# Edits to a nanobody against bacterial ribosomal protein uL23

The starting design was a 124-residue nanobody (VHH) that had no well-defined position on its target, the bacterial large ribosomal subunit protein uL23. All structures and binding outcomes described here were computed predictions, and none was measured in an experiment.

Target sequence: MRISNIINRPIVTEKSTNLTKEGKFTFDVNRSASKGAIANDINRIYGVDVVDVRTYIMPGKQRRVSRTSRETARKLWKKAVVKLKEGQTIDMFGQG

Starting nanobody sequence: EVQLVESGGGVVQPGRSLRLSCAASGFSFGLHSMHWVRQAPGKGLEWIGNIGMLGKTRYNPSLKSLVTISRDDSTNTLYLQMNSLRAEDTAIYYCARGRGGSRKPGDLSNFDYWGKGTLVTVSS

Folding the sequences together gives this model.
């Protein structure tokens, strides 16, 4: 019973939506999170069994650098694609 | 610990509108679907609808024209807007957290935490 800081938000794109047909679900995760930590947190939050995790470091939107610089810098973020045990799912979209 | 606290219930005249709130704490609100369910006196539970993690809503077809569900993830609050209330809408209204995951195909009944409910009485 904890507020998790490993999983930030679900990621929904045409690609990630298509991946759900393969039992794969995509999240923005804490950049420092290990694959094991990601799997454990998904299992805990959703009551499912993650069988594979793949992570990617992604470029973000340009951002103003705080303090004295006026340059923008991209904030890198970590994308995780988790695969669930066959037959399991996460209802990311509230399907009707 | 997970807490869901409904508010905004009370006595309202038929034809009026009412907005219920559900304050959530103790979990990552934005990572869960949230549901509204009601129970009229002497009746079983009736699912009203839900709102997914990304804001997409789904409603019980019999209530679709009368209700709107929304969420504010910055305040961890779920809302139910009800319009054109009728006497048959008198019920205890509960918010419930969707587990969001299913280990079996087609299992839709995974509410793991419920609020205590708020009573709405529609009376003329």
């Amino acid at each position: 019973m904890r507020i998790s800081n490993i999983i930030n938000r679900p990621i929904v794109t045409e690609k990630s939506t298509n991946l759900t047909k393969e039992g794969k679900f995509t999240f923005d995760v804490n950049r420092s999170a290990s694959k094991g930590a990601i799997a454990n947190d998904i299992n805990r939050i959703y009551g499912v069994d993650v069988v594979d995790v793949r992570t990617y470091i992604m470029p973000g939107k340009q951002r103003r650098v705080s303090r004295t610089s006026r340059e923008t810098a991209r904030k890198l973020w970590k994308k995780a694609v988790v695969k669930l045990k066959e037959g399991q799912t996460i209802d990311m979209f509230g399907q009707g | 610990e997970v807490q869901l606290v409904e508010s905004g219930g009370g006595v309202v005249q038929p034809g009026r509108s009412l907005r219920l709130s559900c304050a959530a704490s103790g979990f990552s609100f934005g990572l869960h679907s949230m549901h509204w369910v009601r129970q009229a006196p002497g009746k079983g539970l009736e699912w009203i609808g839900n709102i997914g993690m990304l804001g997409k809503t789904r409603y019980n077809p019999s209530l679709k024209s009368l209700v709107t569900i929304s969420r504010d993830d910055s305040t961890n609050t779920l809302y139910l807007q009800m319009n054109s209330l009728r006497a048959e809408d008198t019920a205890i209204y509960y918010c419930a957290r969707g587990r969001g995951g299913s280990r079996k195909p087609g299992d839709l009944s995974n509410f793991d935490y419920w609020g205590k409910g708020t009573l709405v009485t529609v009376s003329s």

Residues were numbered sequentially along each chain, without an antibody numbering scheme. Every edit was in the nanobody, and each mutant was made from the running best and compared with it.

(1) Leu54Phe/Arg58Asn/Ser102Arg/Arg103Gly ranked worse than the starting design. The mutant enlarged a hydrophobic side chain and removed a charge in CDR2, and moved an arginine by one position in CDR3. Neither design could be placed reliably on the target, so no contact explained the loss.

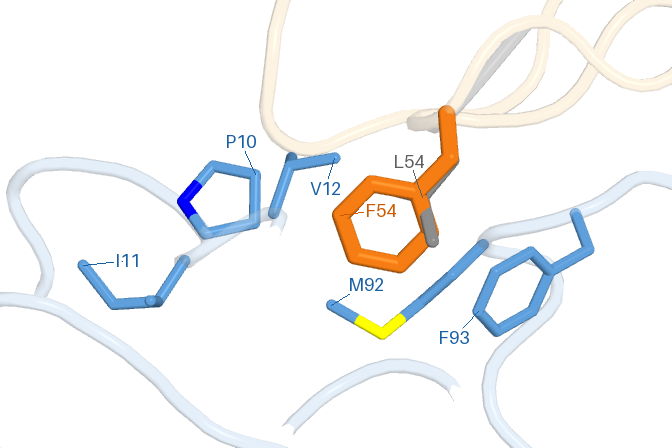
Leu54Phe, with the old binder laid onto the new pose, showing the old side chain in gray, the new one in orange and target Pro10, Ile11, Val12, Met92 and Phe93 in blue. In every panel, a dashed line is a polar contact in that particular model; a bond that most other predictions lack is treated as absent in the text.

(2) Leu54Val/Arg58Asn gave a predicted gain and became the running best. The nanobody now had a defined pose, in which Val54 rested against target Val12 and Asn58 hydrogen-bonded to the backbone of target Gly94. A compact hydrophobic group plausibly suited the valine, and a short amide the loop backbone, although neither edit was tested alone. Asn58 had also been present in mutant 1, so it did not ensure a gain.

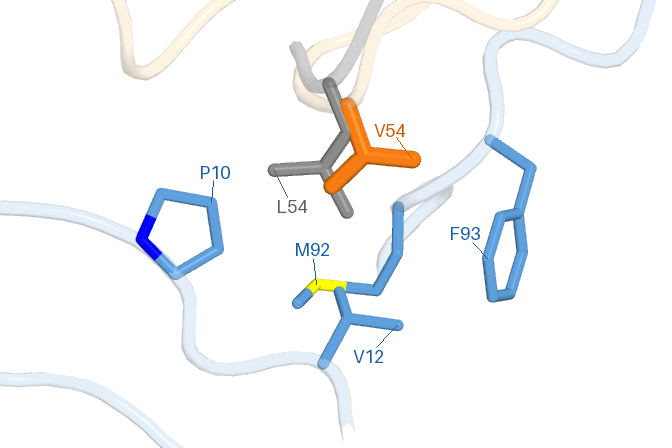
Leu54Val with target Pro10, Val12, Met92 and Phe93.

(3) Gly101Met/Lys104Ser ranked far worse. In CDR3, Gly101 had lain at the edge of contact with target Tyr46, Val48, Thr89 and Ile90, while Lys104 had grazed target Gly87. The mutant lost its defined pose. Methionine may have needed more room than the glycine's surroundings offered, though removal of the lysine could also have contributed.

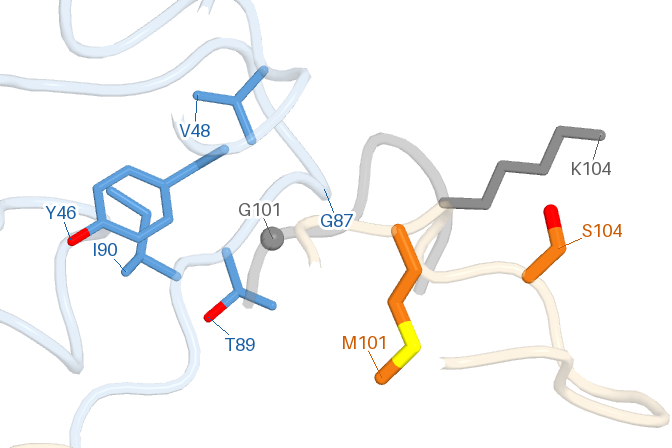
Gly101Met/Lys104Ser laid onto the earlier pose, with target Tyr46, Val48, Gly87, Thr89 and Ile90.

(4) Ser28Gly/Gly101Arg/Ser102Asn/Leu108Arg produced a large predicted loss. Ser28 had hydrogen-bonded to the backbone of target Ser4, while target Thr89 had shared a backbone hydrogen bond with nanobody Ser102 and lain against nanobody Leu108. No reliable placement remained. Losing the Ser28 hydroxyl and crowding CDR3 with long, charged side chains were both possible causes.

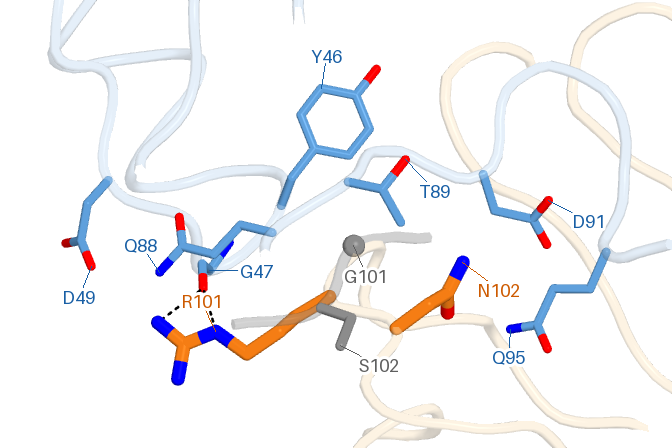
Gly101Arg/Ser102Asn with target residues including Tyr46, Asp49, Thr89 and Asp91.

(5) Gly100Tyr alone was predicted to be very harmful. Gly100 had formed a backbone-to-backbone hydrogen bond with target Asp91, and with tyrosine there the pose became uncertain. Glycine allows a close approach and unusual backbone angles, so CDR3, as it was then arranged, probably could not accommodate the ring.

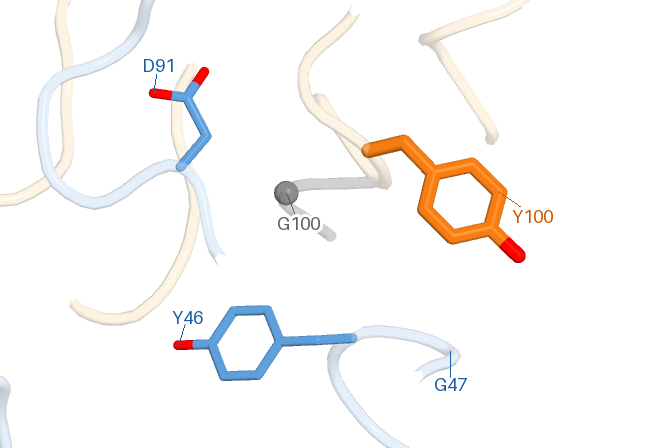
Gly100Tyr laid onto the earlier pose, with target Tyr46, Gly47 and Asp91.

(6) Ser28Asp/Asn58Arg/Arg103Pro/Leu108Phe ranked worse. Arg103 had made a salt bridge with target Asp49, hydrogen-bonded to the backbone of target Gly47 and lain along target Gly47, Val48 and Gln88. Proline could supply neither the charge nor the hydrogen-bond donor. The mutant also replaced two other side chains that bonded to the target backbone, Ser28 and Asn58, so its unsettled pose could not be traced to one edit.

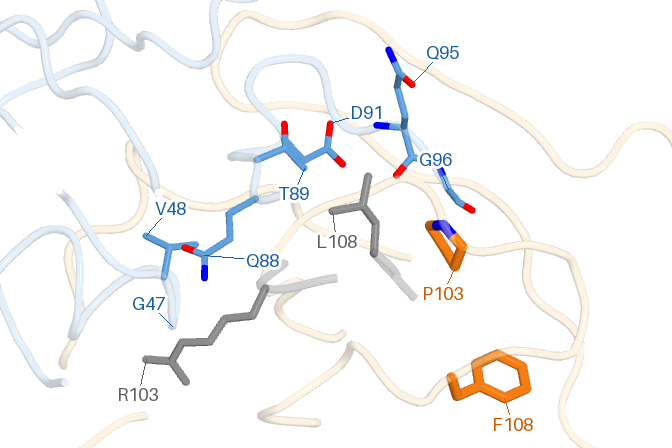
Arg103Pro/Leu108Phe laid onto the earlier pose, with target residues including Gly47, Val48, Gln88 and Thr89.

(7) Phe27Met/Ser33Phe/Gly100Ser/Gly101Asn led to a large predicted loss. Phe27 and Ser33 had only brushed target Ile3 and Gly94, respectively, while the two glycines had lain by the target loop from Thr89 to Asp91. The mutant could not be positioned with confidence. Added side chains may have distorted CDR3, or the ring at position 33 may have been too bulky.

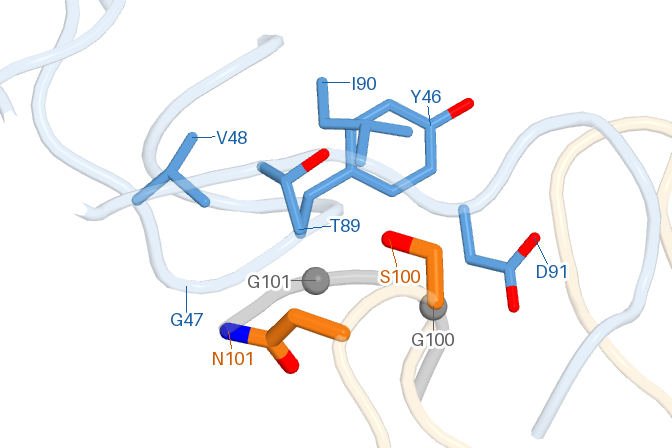
Gly100Ser/Gly101Asn with target Tyr46, Gly47, Val48, Thr89, Ile90 and Asp91.

(8) Phe27Met/Leu31Asn ranked far worse. Leu31 in CDR1 had nestled against target Ile7 and Arg9, with its backbone hydrogen-bonded to target Tyr46. The mutant had no settled pose. Because Phe27 had made only a marginal contact, the loss of leucine's nonpolar surface seemed the likelier cause.

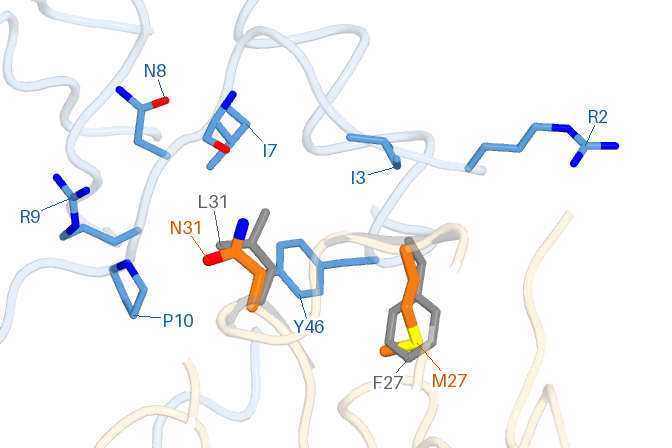
Phe27Met/Leu31Asn laid onto the earlier pose, with target residues including Ile3, Ile7, Arg9 and Tyr46.

(9) Leu31Lys brought a large predicted loss by itself. The leucine's contacts with target Ile7 and Arg9 again gave way to an undefined pose. Lysine would have put a positive charge near that arginine while removing a branched hydrophobic group. Together with mutant 8, this suggested that position 31 needed a nonpolar side chain.

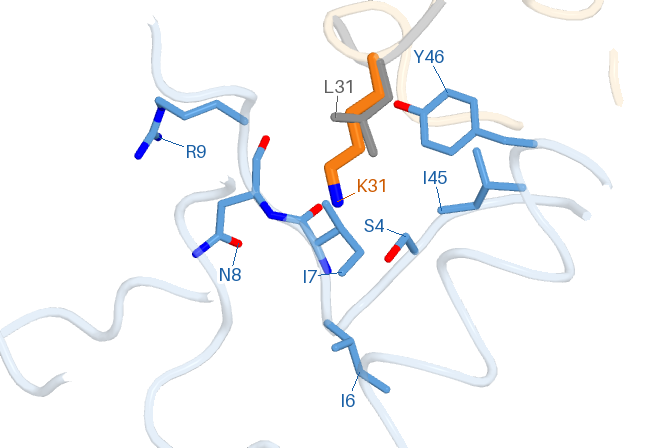
Leu31Lys laid onto the earlier pose, with target residues including Ile7, Asn8, Arg9 and Tyr46.

(10) Leu108Thr was predicted to be harmless, ranking about the same, and the running best kept its leucine. Leu108 had leaned on target Thr89, whereas threonine made no consistent target contact. That piece of packing therefore appeared to contribute little, in contrast to the packing of Leu31.

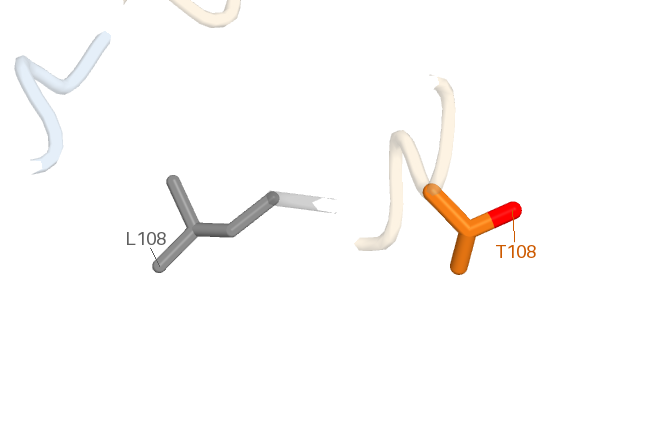
Leu108Thr, with the old binder laid onto the new pose and no target residue near enough to be drawn.

(11) Asn50Arg/Arg103Glu ranked worse. Asn50 had skimmed target Gly94, Gln95 and Gly96, and its replacement formed a salt bridge with target Asp91. Nanobody Lys56 and Arg99 also gained packing against target Gly94 and Tyr46, respectively. However, Glu103 gave up the arginine's contacts, including the bridge to target Asp49, and placed a negative charge near target Asp91. Those costs may have outweighed the new contacts.

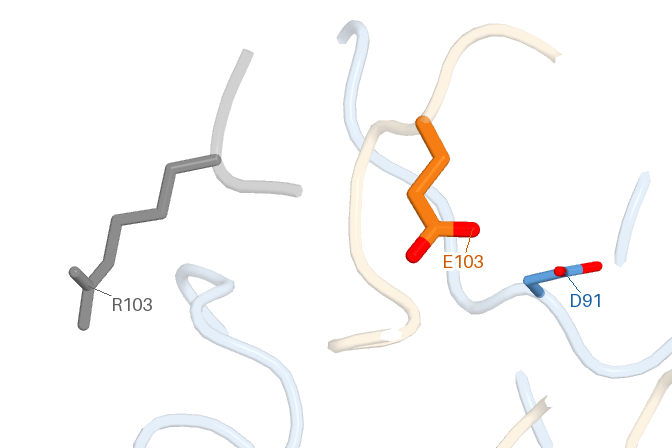
Arg103Glu with target Asp91, the old binder laid onto the new pose.

(12) Arg103Gly alone was predicted to be harmful. It removed the side chain that had engaged target Gly47, Val48, Asp49 and Gln88, and the pose was no longer reliable. The arginine thus appeared to help anchor this arrangement of CDR3.

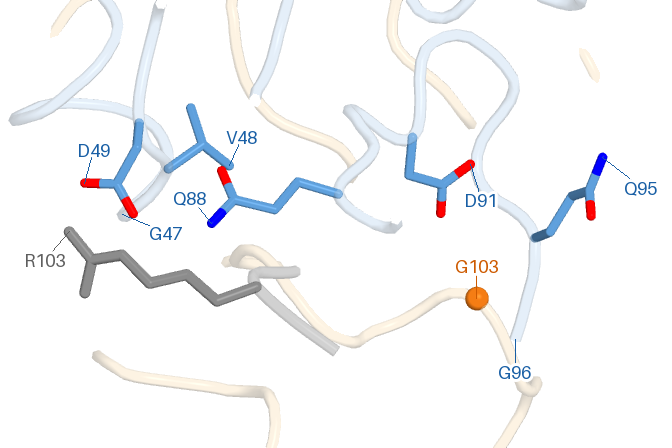
Arg103Gly laid onto the earlier pose, with target residues including Gly47, Val48, Asp49 and Gln88.

(13) Gly30Asn ranked better and was carried forward with Val54 and Asn58. Gly30 had made only glancing contact with target Pro10, whereas asparagine hydrogen-bonded to the backbone of target Asn8, in a strand. The predicted gain from this single edit probably came from an amide reaching a backbone group that glycine had left unused.

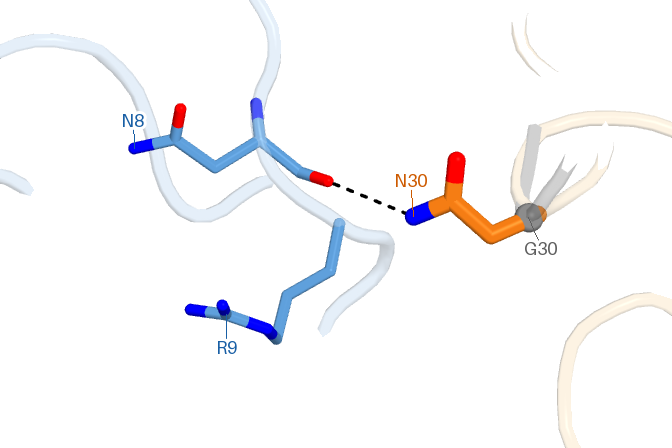
Gly30Asn with target Asn8 and Arg9.

(14) Met53Phe/Val54Leu/Arg103Leu/Leu108Phe ranked far worse than the new running best. Met53 had fitted against target Pro10, Tyr46 and Met92 and shared a backbone hydrogen bond with the last of these. Val54 had contacted target Pro10 and Val12, and Leu108 had only grazed target Gln95. The mutant lacked a defined pose. Bulkier CDR2 side chains may have overfilled the hydrophobic patch, but the Arg103 salt bridge was removed at the same time.

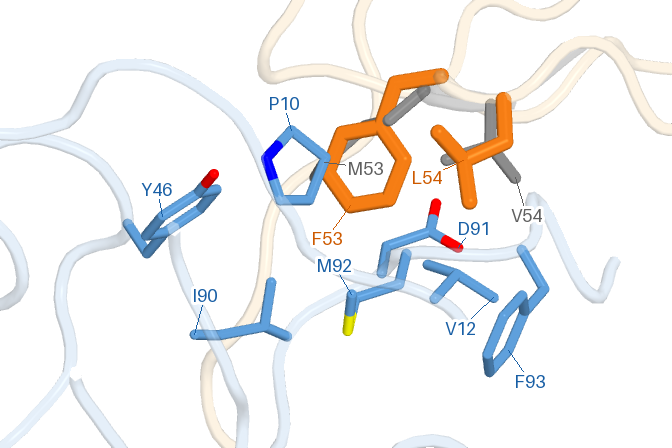
Met53Phe/Val54Leu with target residues including Pro10, Val12, Tyr46, Met92 and Phe93.

(15) Ser33Thr/Gly100Tyr/Ser102Arg/Arg103Gly yielded a predicted gain, and all four edits entered the running best. Ser33 and Gly100 had both hydrogen-bonded to the backbone of target Asp91; instead, Thr33 now packed against target Gly94, and Tyr100 against target Tyr46 and Gly47. Arg102 lost the serine's backbone bond to target Thr89 and made only light contacts. Gly103 exchanged the arginine's interactions for a hydrogen bond from its own backbone to target Asp91. In CDR2, Asn50 switched its hydrogen bond from the backbone of target Gln95 to that of Gly94, Val54 reached target Met92, and Asn58 gained a bond to the backbone of target Phe93. Gly100Tyr and Arg103Gly had each been harmful alone in the earlier background, which suggested that the combination let CDR3 sit differently. No single edit could be credited.

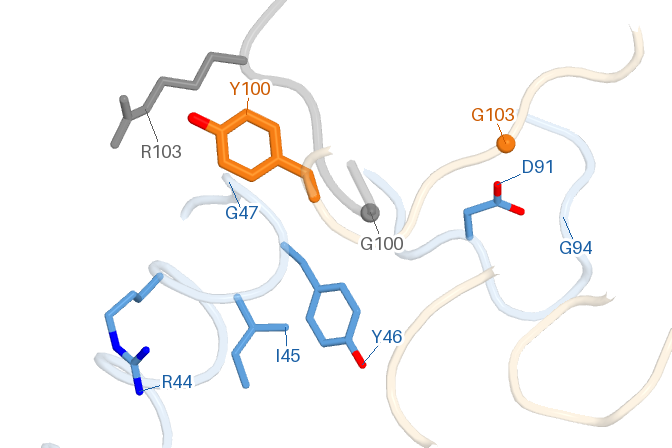
Gly100Tyr/Arg103Gly with target residues including Tyr46, Gly47, Asp91 and Gly94, the old binder laid onto the new pose.

(16) Tyr100His caused a large predicted loss. Histidine kept contact with target Tyr46 but left target Gly47 for Asp91, packing against it and bonding to its backbone. Thr33 also gained a bond to that backbone, while Gly103 lost its bond to target Asp91 and Val54 its contact with target Met92. The larger tyrosine ring may have supported the wider interface in a way that the new hydrogen bonds did not replace.

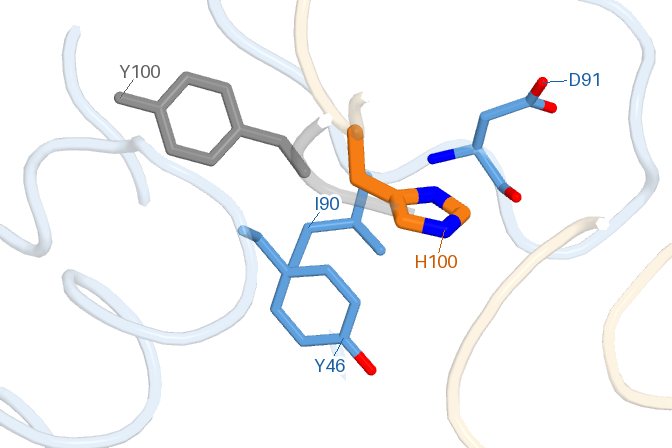
Tyr100His with target Tyr46, Ile90 and Asp91, the old binder laid onto the new pose.

(17) Asn50Gln was predicted to be very harmful. Both amides lay against target Gly94 and bonded to its backbone, so the local contacts did not explain the result. Elsewhere, Val54 lost its packing against target Met92 and Phe93, and Thr33 traded contact with target Gly94 for a bond to the backbone of target Asp91. One extra methylene group may have shifted CDR2 away from the hydrophobic patch.

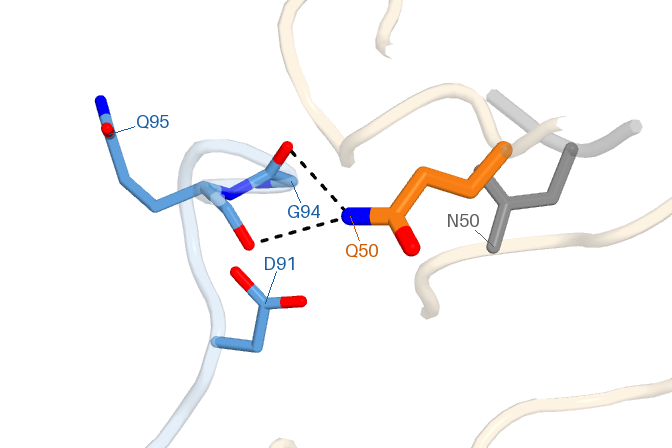
Asn50Gln with target Asp91, Gly94 and Gln95.

(18) Met53Ala/Lys56Phe/Tyr100Gln/Arg102Lys ranked far worse. It replaced both Met53 and Tyr100, which had packed against target Tyr46, along with Lys56, which had lain against target Phe93, and the lightly engaged Arg102. No dependable pose remained. Loss of nonpolar surface at positions 53 and 100 was a reasonable explanation, although the edits were not separated.

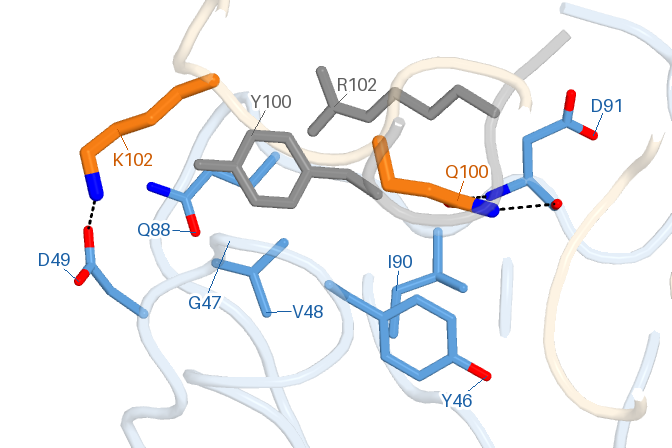
Tyr100Gln/Arg102Lys with target residues including Tyr46, Gly47, Asp49 and Asp91.

The best design overall was mutant 15, which differed from the start by Gly30Asn/Ser33Thr/Leu54Val/Arg58Asn/Gly100Tyr/Ser102Arg/Arg103Gly. It ranked far better than the starting design, and its interface was predicted with confidence.

Final nanobody sequence: EVQLVESGGGVVQPGRSLRLSCAASGFSFNLHTMHWVRQAPGKGLEWIGNIGMVGKTNYNPSLKSLVTISRDDSTNTLYLQMNSLRAEDTAIYYCARGRYGRGKPGDLSNFDYWGKGTLVTVSS

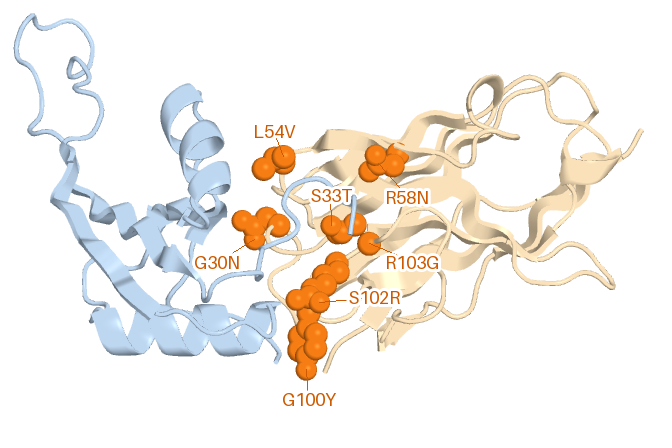
The whole final complex, with the target in pale blue, the nanobody in pale orange and the side chains that differ from the start as orange spheres.

Taken together, the predictions favored a binder with closely fitted nonpolar side chains in all three CDRs. These were Leu31 against target Ile7 and Arg9; Met53 against target Pro10, Tyr46 and Met92; a compact Val54 against target Val12, Met92 and Phe93; and the Tyr100 ring against target Tyr46 and Gly47. Around them, the predictions favored short polar side chains that bonded to the target backbone: Ser28 to target Ser4, Asn30 to target Asn8, Asn50 to target Gly94, and Asn58 to target Phe93 and Gly94. Nanobody Thr33, Lys56 and Pro105 added packing along the target's C-terminal loop, and the backbone of Gly103 bonded to target Asp91. Single edits supported the choices at positions 30, 31, 50 and 100, whereas the others rested on contacts and combined edits.

The predictions disfavored a charged or polar residue at position 31, a longer amide at 50 and histidine in place of Tyr100. Less directly, they argued against resizing Met53, enlarging Val54, replacing Gly101 or bringing an acidic side chain near target Asp91. Tyr100 and Gly103 were favored only as a set with Thr33 and Arg102, so the preferred residue at a CDR3 position appeared to depend on its neighbors.